Interviewer: The target is a cupin domain-containing protein from Enterobacterales.

Target sequence: MIKAFSKEIAKALVDPLVGIGIAELAKGKALNSFGTRIAAGKKVGCHAHFHGEEWYIILAGRGRMYLGDVENQKLVNFRNHNVKQGDIFCIPPGTAHQLQAESQLDLIFLCPNSHLETDRILFPDMC

Starting binder sequence: SEEELIKYRKESFQSNLQFFKDHPEYFSAFFDEEEIKKMSLEELEKFVEKDPELFEEIMKKYFYPI

Modelled complex:
Amino acid sequence: MIKAFSKEIAKALVDPLVGIGIAELAKGKALNSFGTRIAAGKKVGCHAHFHGEEWYIILAGRGRMYLGDVENQKLVNFRNHNVKQGDIFCIPPGTAHQLQAESQLDLIFLCPNSHLETDRILFPDMC
Amino acid sequence: SEEELIKYRKESFQSNLQFFKDHPEYFSAFFDEEEIKKMSLEELEKFVEKDPELFEEIMKKYFYPI
């Protein structure tokens, strides 16, 4: 199945409470892809995965990715990175992450099925 | 393996249930925070089990795997 990610992202209904719109793009057995729009100033809840990788491709806008490594159910080695249009990066298992949009942020992310189901552990905000 | 996935699902659920109890403010749009704070972990588990799809929808909404 071929999808136009710009059109799919534009059609995604942005939830007014959390400011995030998600569009399903290509879905496979090993990986799934999603188009995402995050309203300026909004953020995703902080969480980690323990299997597989999560890849991000920033299509438009700018934001900040907050990271912390999970050790003994706590976050350590806190760091953050500016992310902007044209960037690509990978979040490894065991690294908690929280993406904050500084402007409206459009992106594609890829993840295994487990990230959509049970492989997601919640942490308090880093930002 | 299937056994590892089942164990991981259980551990993830218990961890997130504890997070829900400790930080009910993340869910204030869906639940009365004071009622959640009053529950034991066992009571909260039973509360969530009554509508597990609702609990997953809340986690998906705030903690989508972005």
């Amino acid at each position: 199945m071929i999808k136009a990610f710009s059109k799919e992202i534009a059609k995604a209904l942005v939830d007014p409470l959390v400011g995030i719109g998600i569009a399903e793009l290509a879905k496979g057995k090993a990986l799934n892809s999603f188009g995402t729009r995050i309203a300026a100033g909004k953020k995703v809840g902080c969480h980690a995965h323990f299997h597989g990788e999560e890849w991000y491709i920033i299509l438009a806008g700018r934001g900040r990715m907050y990271l912390g490594d999970v050790e003994n159910q706590k976050l350590v080695n806190f760091r953050n990175h500016n992310v902007k249009q044209g960037d690509i990066f990978c979040i490894p298992p065991g690294t908690a992450h929280q993406l904050q949009a500084e402007s409206q942020l459009d992106l594609i992310f890829l993840c295994p099925n487990s990230h959509l189901e049970t492989d997601r552990i919640l942490f308090p905000d880093m930002c | 393996s299937e056994e590892e996935l089942i164990k991981y699902r259980k551990e993830s659920f218990q961890s997130n249930l504890q997070f829900f109890k400790d930080h009910p403010e993340y869910f204030s749009a869906f639940f009365d925070e004071e009622e959640i704070k009053k529950m034991s972990l066992e009571e909260l588990e039973k509360f969530v089990e009554k509508d597990p799809e609702l609990f997953e929808e809340i986690m998906k909404k705030y903690f989508y795997p972005i």

Designer: All structures and binding effects here are computed predictions, not measurements.

Interviewer: What does M59L+I66V do to the binder?

Designer: Predicted binding is essentially unchanged, so the parent sequence stays. In helix 4, L59 only grazes target L122, which methionine packed against. At the C-terminus, V66 still touches target V44, Y56 and F109, but loses T36 and the backbone hydrogen bonds. Smaller hydrophobic residues seem tolerated.

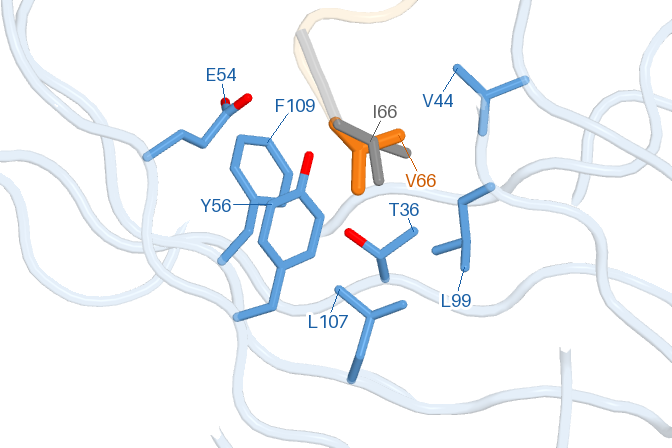
I66V near target V44, Y56 and F109, with the old side chain gray, the new one orange and target residues blue. Throughout, dashed lines are the polar contacts of just the one model drawn; a bond that most other predictions lack is treated as absent in the text.

Interviewer: And N16I, in helix 1?

Designer: It is predicted to bind far more weakly. N16 hydrogen-bonds to the backbone of target R120 and L122. Isoleucine's side chain cannot do that, which may explain why no reliable pose emerges.

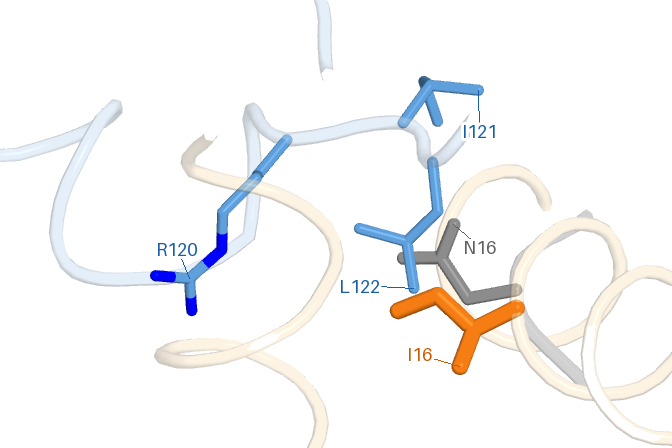
N16I laid onto the parent pose, beside target R120, I121 and L122.

Interviewer: What about N16L+Y62N+F63Y+P65M?

Designer: These are predicted to destabilize the complex greatly, leaving the binder's placement uncertain. Besides removing N16, they alter the end of helix 4 and the tail, where Y62 packs against target L17 and V18, F63 against G45, C46 and L122, and P65 against H115 and L116. No one mutation can be blamed.

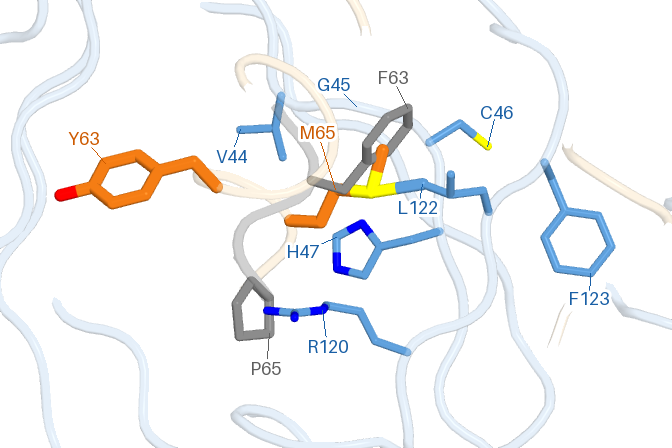
P65M and F63Y, with target G45, C46, H47, R120 and L122.

Interviewer: Suppose K61D reverses a charge in helix 4.

Designer: Predicted binding hardly moves, and the parent sequence is kept. The salt bridge to target D15 goes, as do binder Y62's contacts with target L17 and V18. That patch apparently contributes little here.

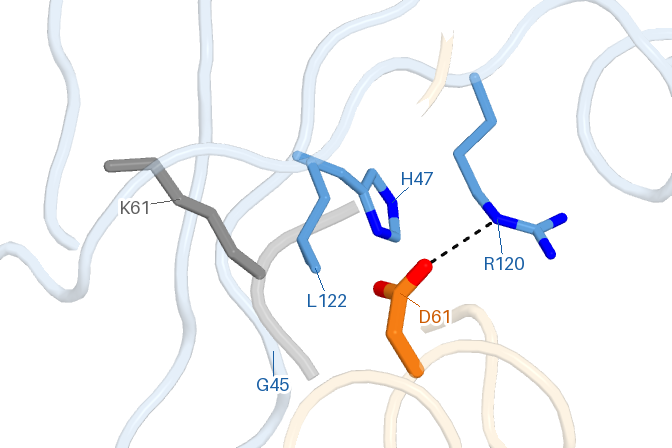
K61D with the old binder laid onto the new pose, showing target G45, H47, R120 and L122.

Interviewer: How does Y64P fare in the tail?

Designer: It is predicted to bind more tightly and becomes the parent sequence. Tyrosine touched target I22, while proline reaches V44 too. Binder F20 gains target L122 and P65 gains R120, although S12 and Y26 lose hydrogen bonds to the target backbone. Proline restricts the chain, so it may hold the tail in a suitable shape.

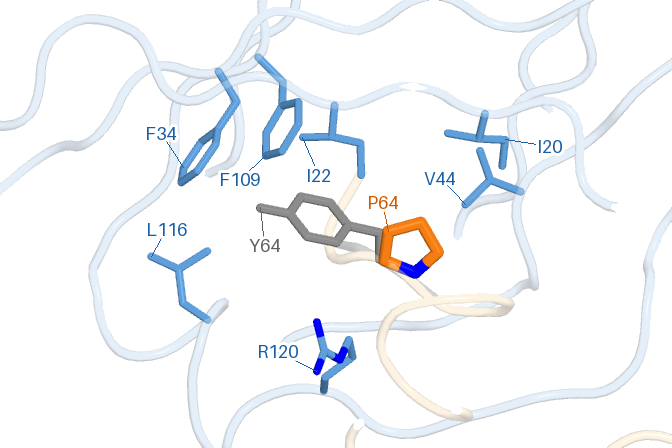
Y64P among target I20, I22, V44 and F109.

Interviewer: What comes of S12T+N16Q+P64K+I66M?

Designer: Much weaker binding is predicted, with no dependable pose. S12, in helix 1, only brushed the target, but N16's amide is displaced, the proline is gone, and I66, which packed against target I22, T36, V44 and F109, is replaced. Their effects cannot be separated.

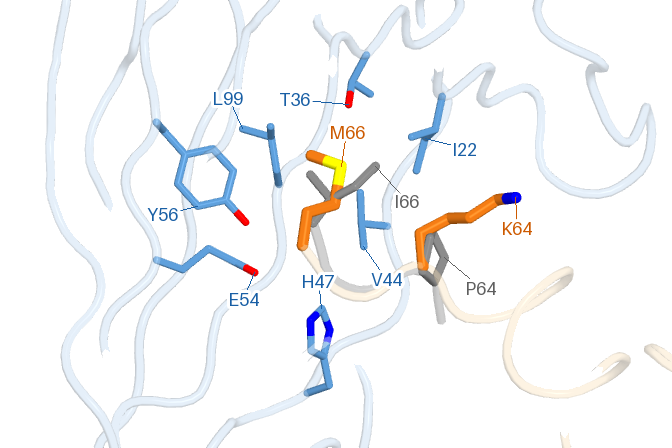
I66M and P64K, with target I22, T36, V44 and Y56.

Interviewer: And F20V+I66W?

Designer: The pair is predicted to destabilize the complex severely. In helix 1, V20 loses phenylalanine's contact with target L122. W66 keeps I22, V44 and F109, loses T36, and trades a backbone hydrogen bond with H47 for bonds with H49, Y56 and H97. Binder P65 slips off target H115 and R120, so the bulky indole may displace the tail.

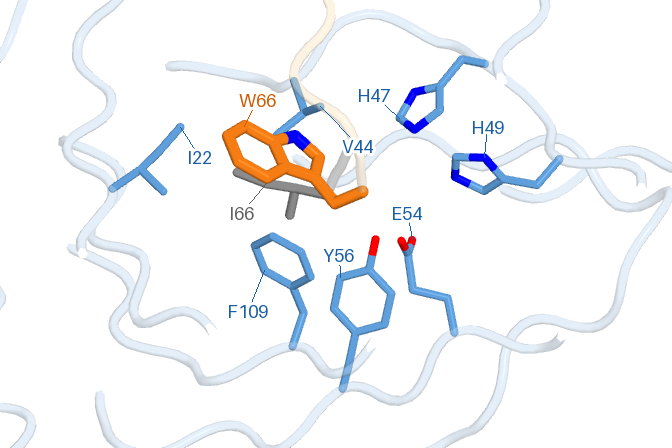
I66W beside target I22, V44, H49, Y56 and F109.

Interviewer: Where does R9Y+S12I+M59L+I66K land?

Designer: It is predicted to bind far more weakly, and no clear arrangement forms. R9, in helix 1, lay against target T118, S12 skimmed T118 and I121, and M59 rested on L122. Putting lysine's charge into the largely hydrophobic pocket around position 66 is a plausible cost, though not an isolated one.

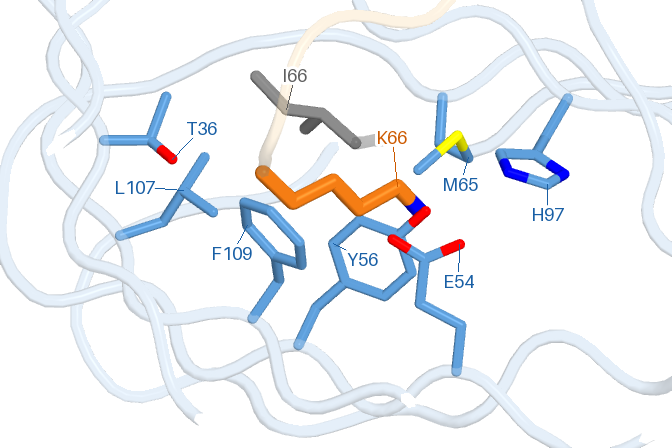
I66K laid onto the parent pose, with target T36, E54, Y56, L107 and F109.

Interviewer: What does N16W do?

Designer: The complex is predicted to be much less stable, without a settled pose. Tryptophan probably cannot fit where the small amide meets the backbone of target R120 and L122.

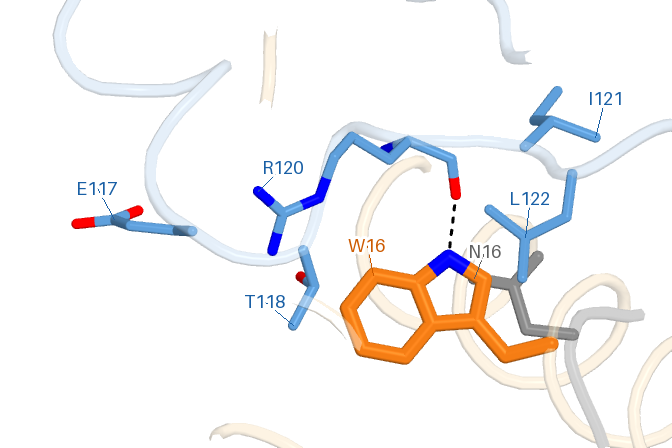
N16W near target R120, I121 and L122.

Interviewer: And N16F+F19Y?

Designer: Predicted binding is far weaker, and the pose is unresolved. F19, in helix 1, lies against target L122, F123 and P124. Its new hydroxyl might interfere, but losing N16's hydrogen bonds could suffice.

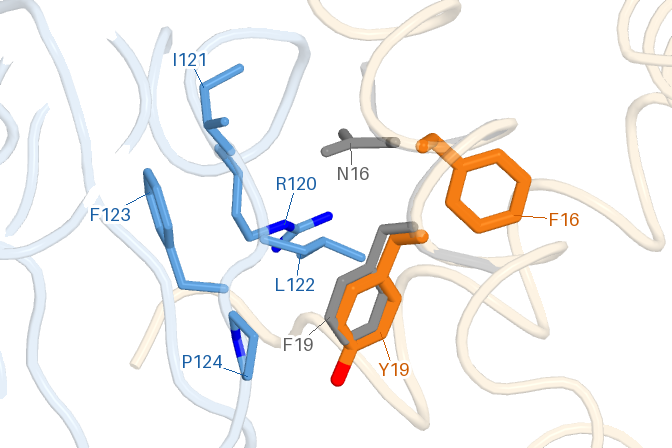
F19Y and N16F laid onto the parent pose, along target R120 to P124.

Interviewer: How about N16Q alone?

Designer: This too is predicted to bind much more weakly, with no trustworthy pose. Glutamine keeps the amide but adds a methylene, suggesting that bonding to the target backbone at R120 and L122 requires the right reach as well as the right chemistry.

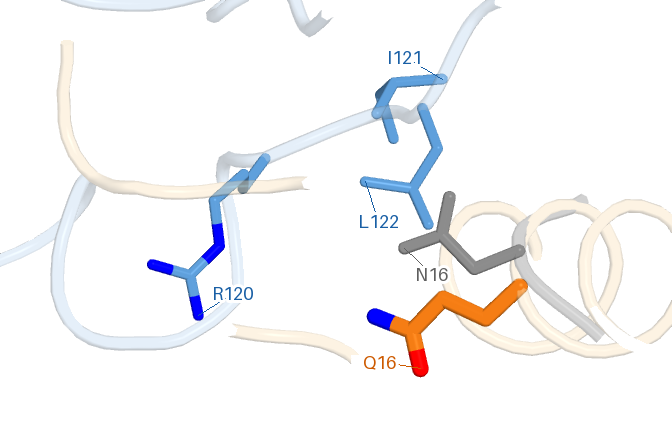
N16Q laid onto the parent pose, beside target R120, I121 and L122.

Interviewer: What happens with F19Y+F63Y?

Designer: They are predicted to destabilize the complex sharply, and the binder finds no definite position. Both phenylalanines pack against target L122. Burying a hydroxyl without a partner is costly, which could apply at either site.

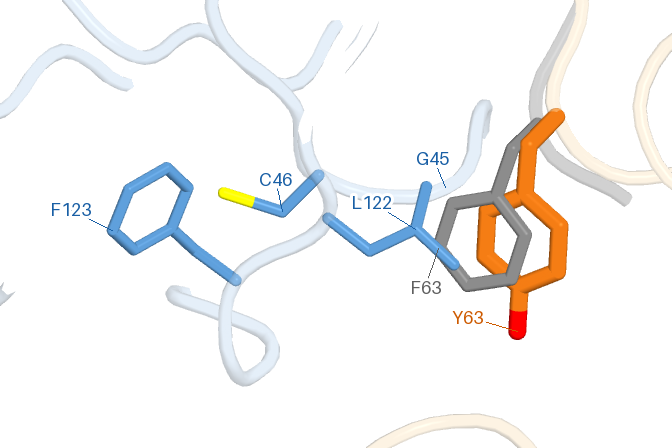
F63Y with target G45, C46, L122 and F123.

Interviewer: And R9Y+F19H+M59I+F63L?

Designer: Again, far weaker binding is predicted, with no credible pose. Besides changing R9 next to target T118, this alters three residues around target L122. A more polar ring at 19 and a smaller side chain at 63 may weaken that hydrophobic cluster.

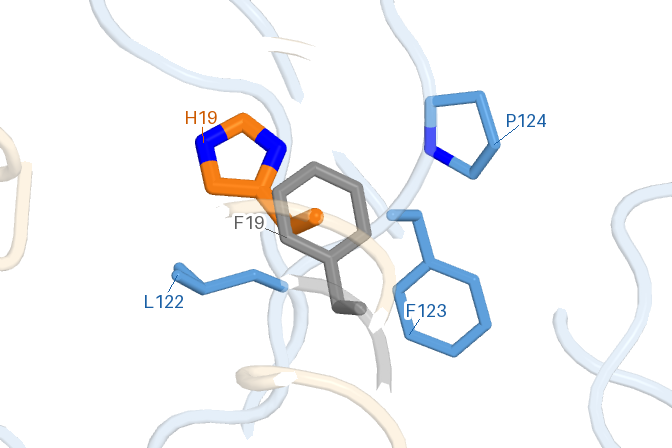
F19H beside target L122, F123 and P124.

Interviewer: What about Y8K+S12I, both in helix 1?

Designer: This design is predicted to bind more tightly, making it the parent sequence. K8 keeps tyrosine's contact with target F50 but gives up H51 and a hydrogen bond to D119. I12 packs against F50 and I121, where serine hardly reached the target. That hydrophobic packing may account for the gain, though neither mutation is tested alone.

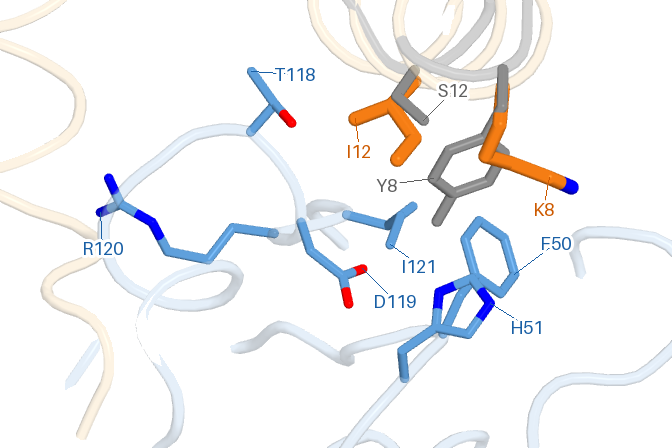
Y8K and S12I, with target F50, H51, D119 and I121.

Interviewer: How does F20K+F63M turn out?

Designer: A large destabilization is predicted, and the binder's placement becomes unclear. Both rings packed against target L122, and F63 also against G45 and C46. Flexible chains, one of them charged, probably cover that surface poorly.

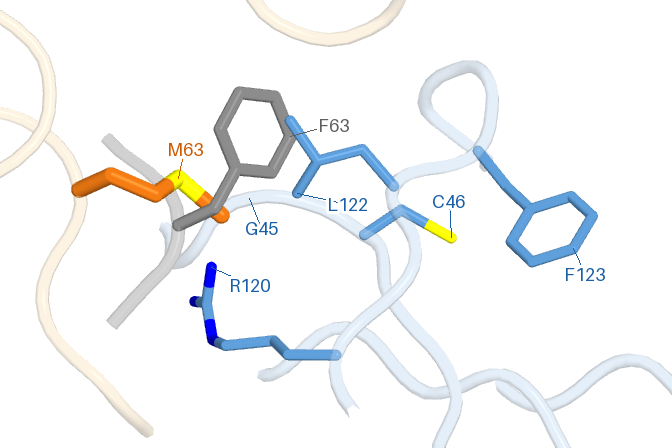
F63M with target G45, C46, R120 and L122.

Interviewer: And K8Y+R9L?

Designer: It is predicted to bind far more weakly. Y8 sits against target E117 and T118 instead of F50, and L9 leaves T118 and merely grazes R120. Binder I12 moves from target F50 and I121 to R120, suggesting that helix 1 has shifted off its hydrophobic patch.

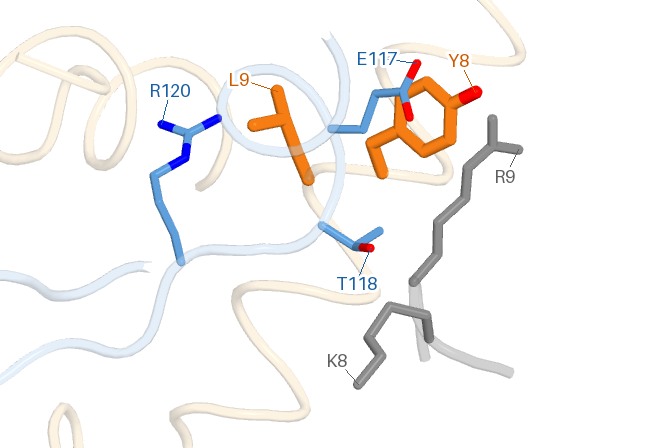
K8Y and R9L with the old binder laid onto the new pose, near target E117, T118 and R120.

Interviewer: What does K8R+N16D+M59I+P65L give?

Designer: Weaker binding is predicted. D16 forms a salt bridge with target R120 but lacks asparagine's backbone hydrogen bonds. R8 and I12 leave target F50 for T118, while I59 still meets L122. L65 keeps only L116 of proline's contacts with F109, H115, L116 and R120. Any of these losses could contribute.

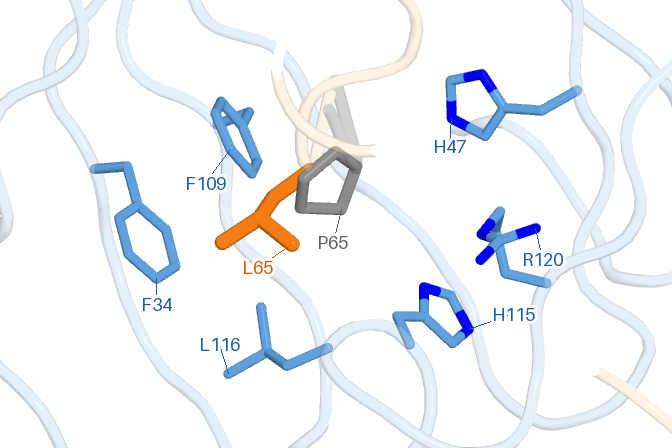
P65L with target F109, H115, L116 and R120.

Interviewer: And L5K+E49M+K61R+I66M?

Designer: These are predicted to stabilize the complex and are carried forward. Positions 5, in helix 1, and 49, in helix 3, have no lasting target contact before or after. R61 keeps the salt bridge to target D15. M66 loses target I22 but adds Y56 and L107, and its backbone bonds to Y56 instead of H47. Binder Y26 also hydrogen-bonds to target D125, while F20 and P65 lose some packing. Flexible methionine may fill the pocket better, but the credit cannot be assigned.

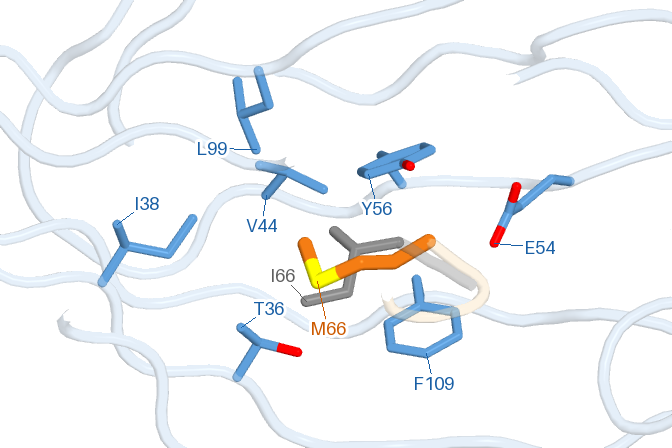
I66M among target T36, V44, Y56 and F109.

Interviewer: Which design is best overall?

Designer: That one, which combines Y64P, Y8K+S12I and L5K+E49M+K61R+I66M and is predicted to bind far more tightly than the start.

Final binder sequence: SEEEKIKKRKEIFQSNLQFFKDHPEYFSAFFDEEEIKKMSLEELEKFVMKDPELFEEIMKRYFPPM

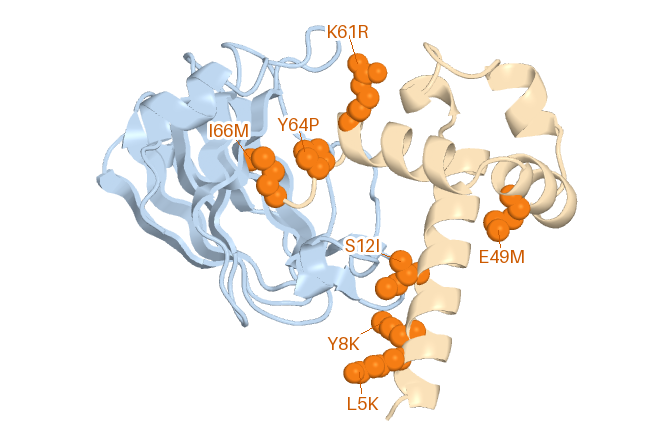
The final complex, with the target pale blue, the binder pale orange and side chains that differ from the start as orange spheres.

Interviewer: What does this target want from a binder?

Designer: The predictions favor asparagine at binder position 16, bonding to the backbone of target R120 and L122. Even glutamine fares badly there. They favor F19 and F63 around target L122, although these were only changed alongside other mutations, and I12 against target I121, with K8 on F50.

In the tail, they favor proline at 64 against target I22 and V44, probably proline at 65, and a medium-sized hydrophobic residue such as methionine at 66, among target V44, Y56 and F109. The salt bridge from position 61 appears dispensable. The changes to avoid are replacing N16 and, less certainly, adding polarity around target L122 or putting charge or great bulk at binder position 66.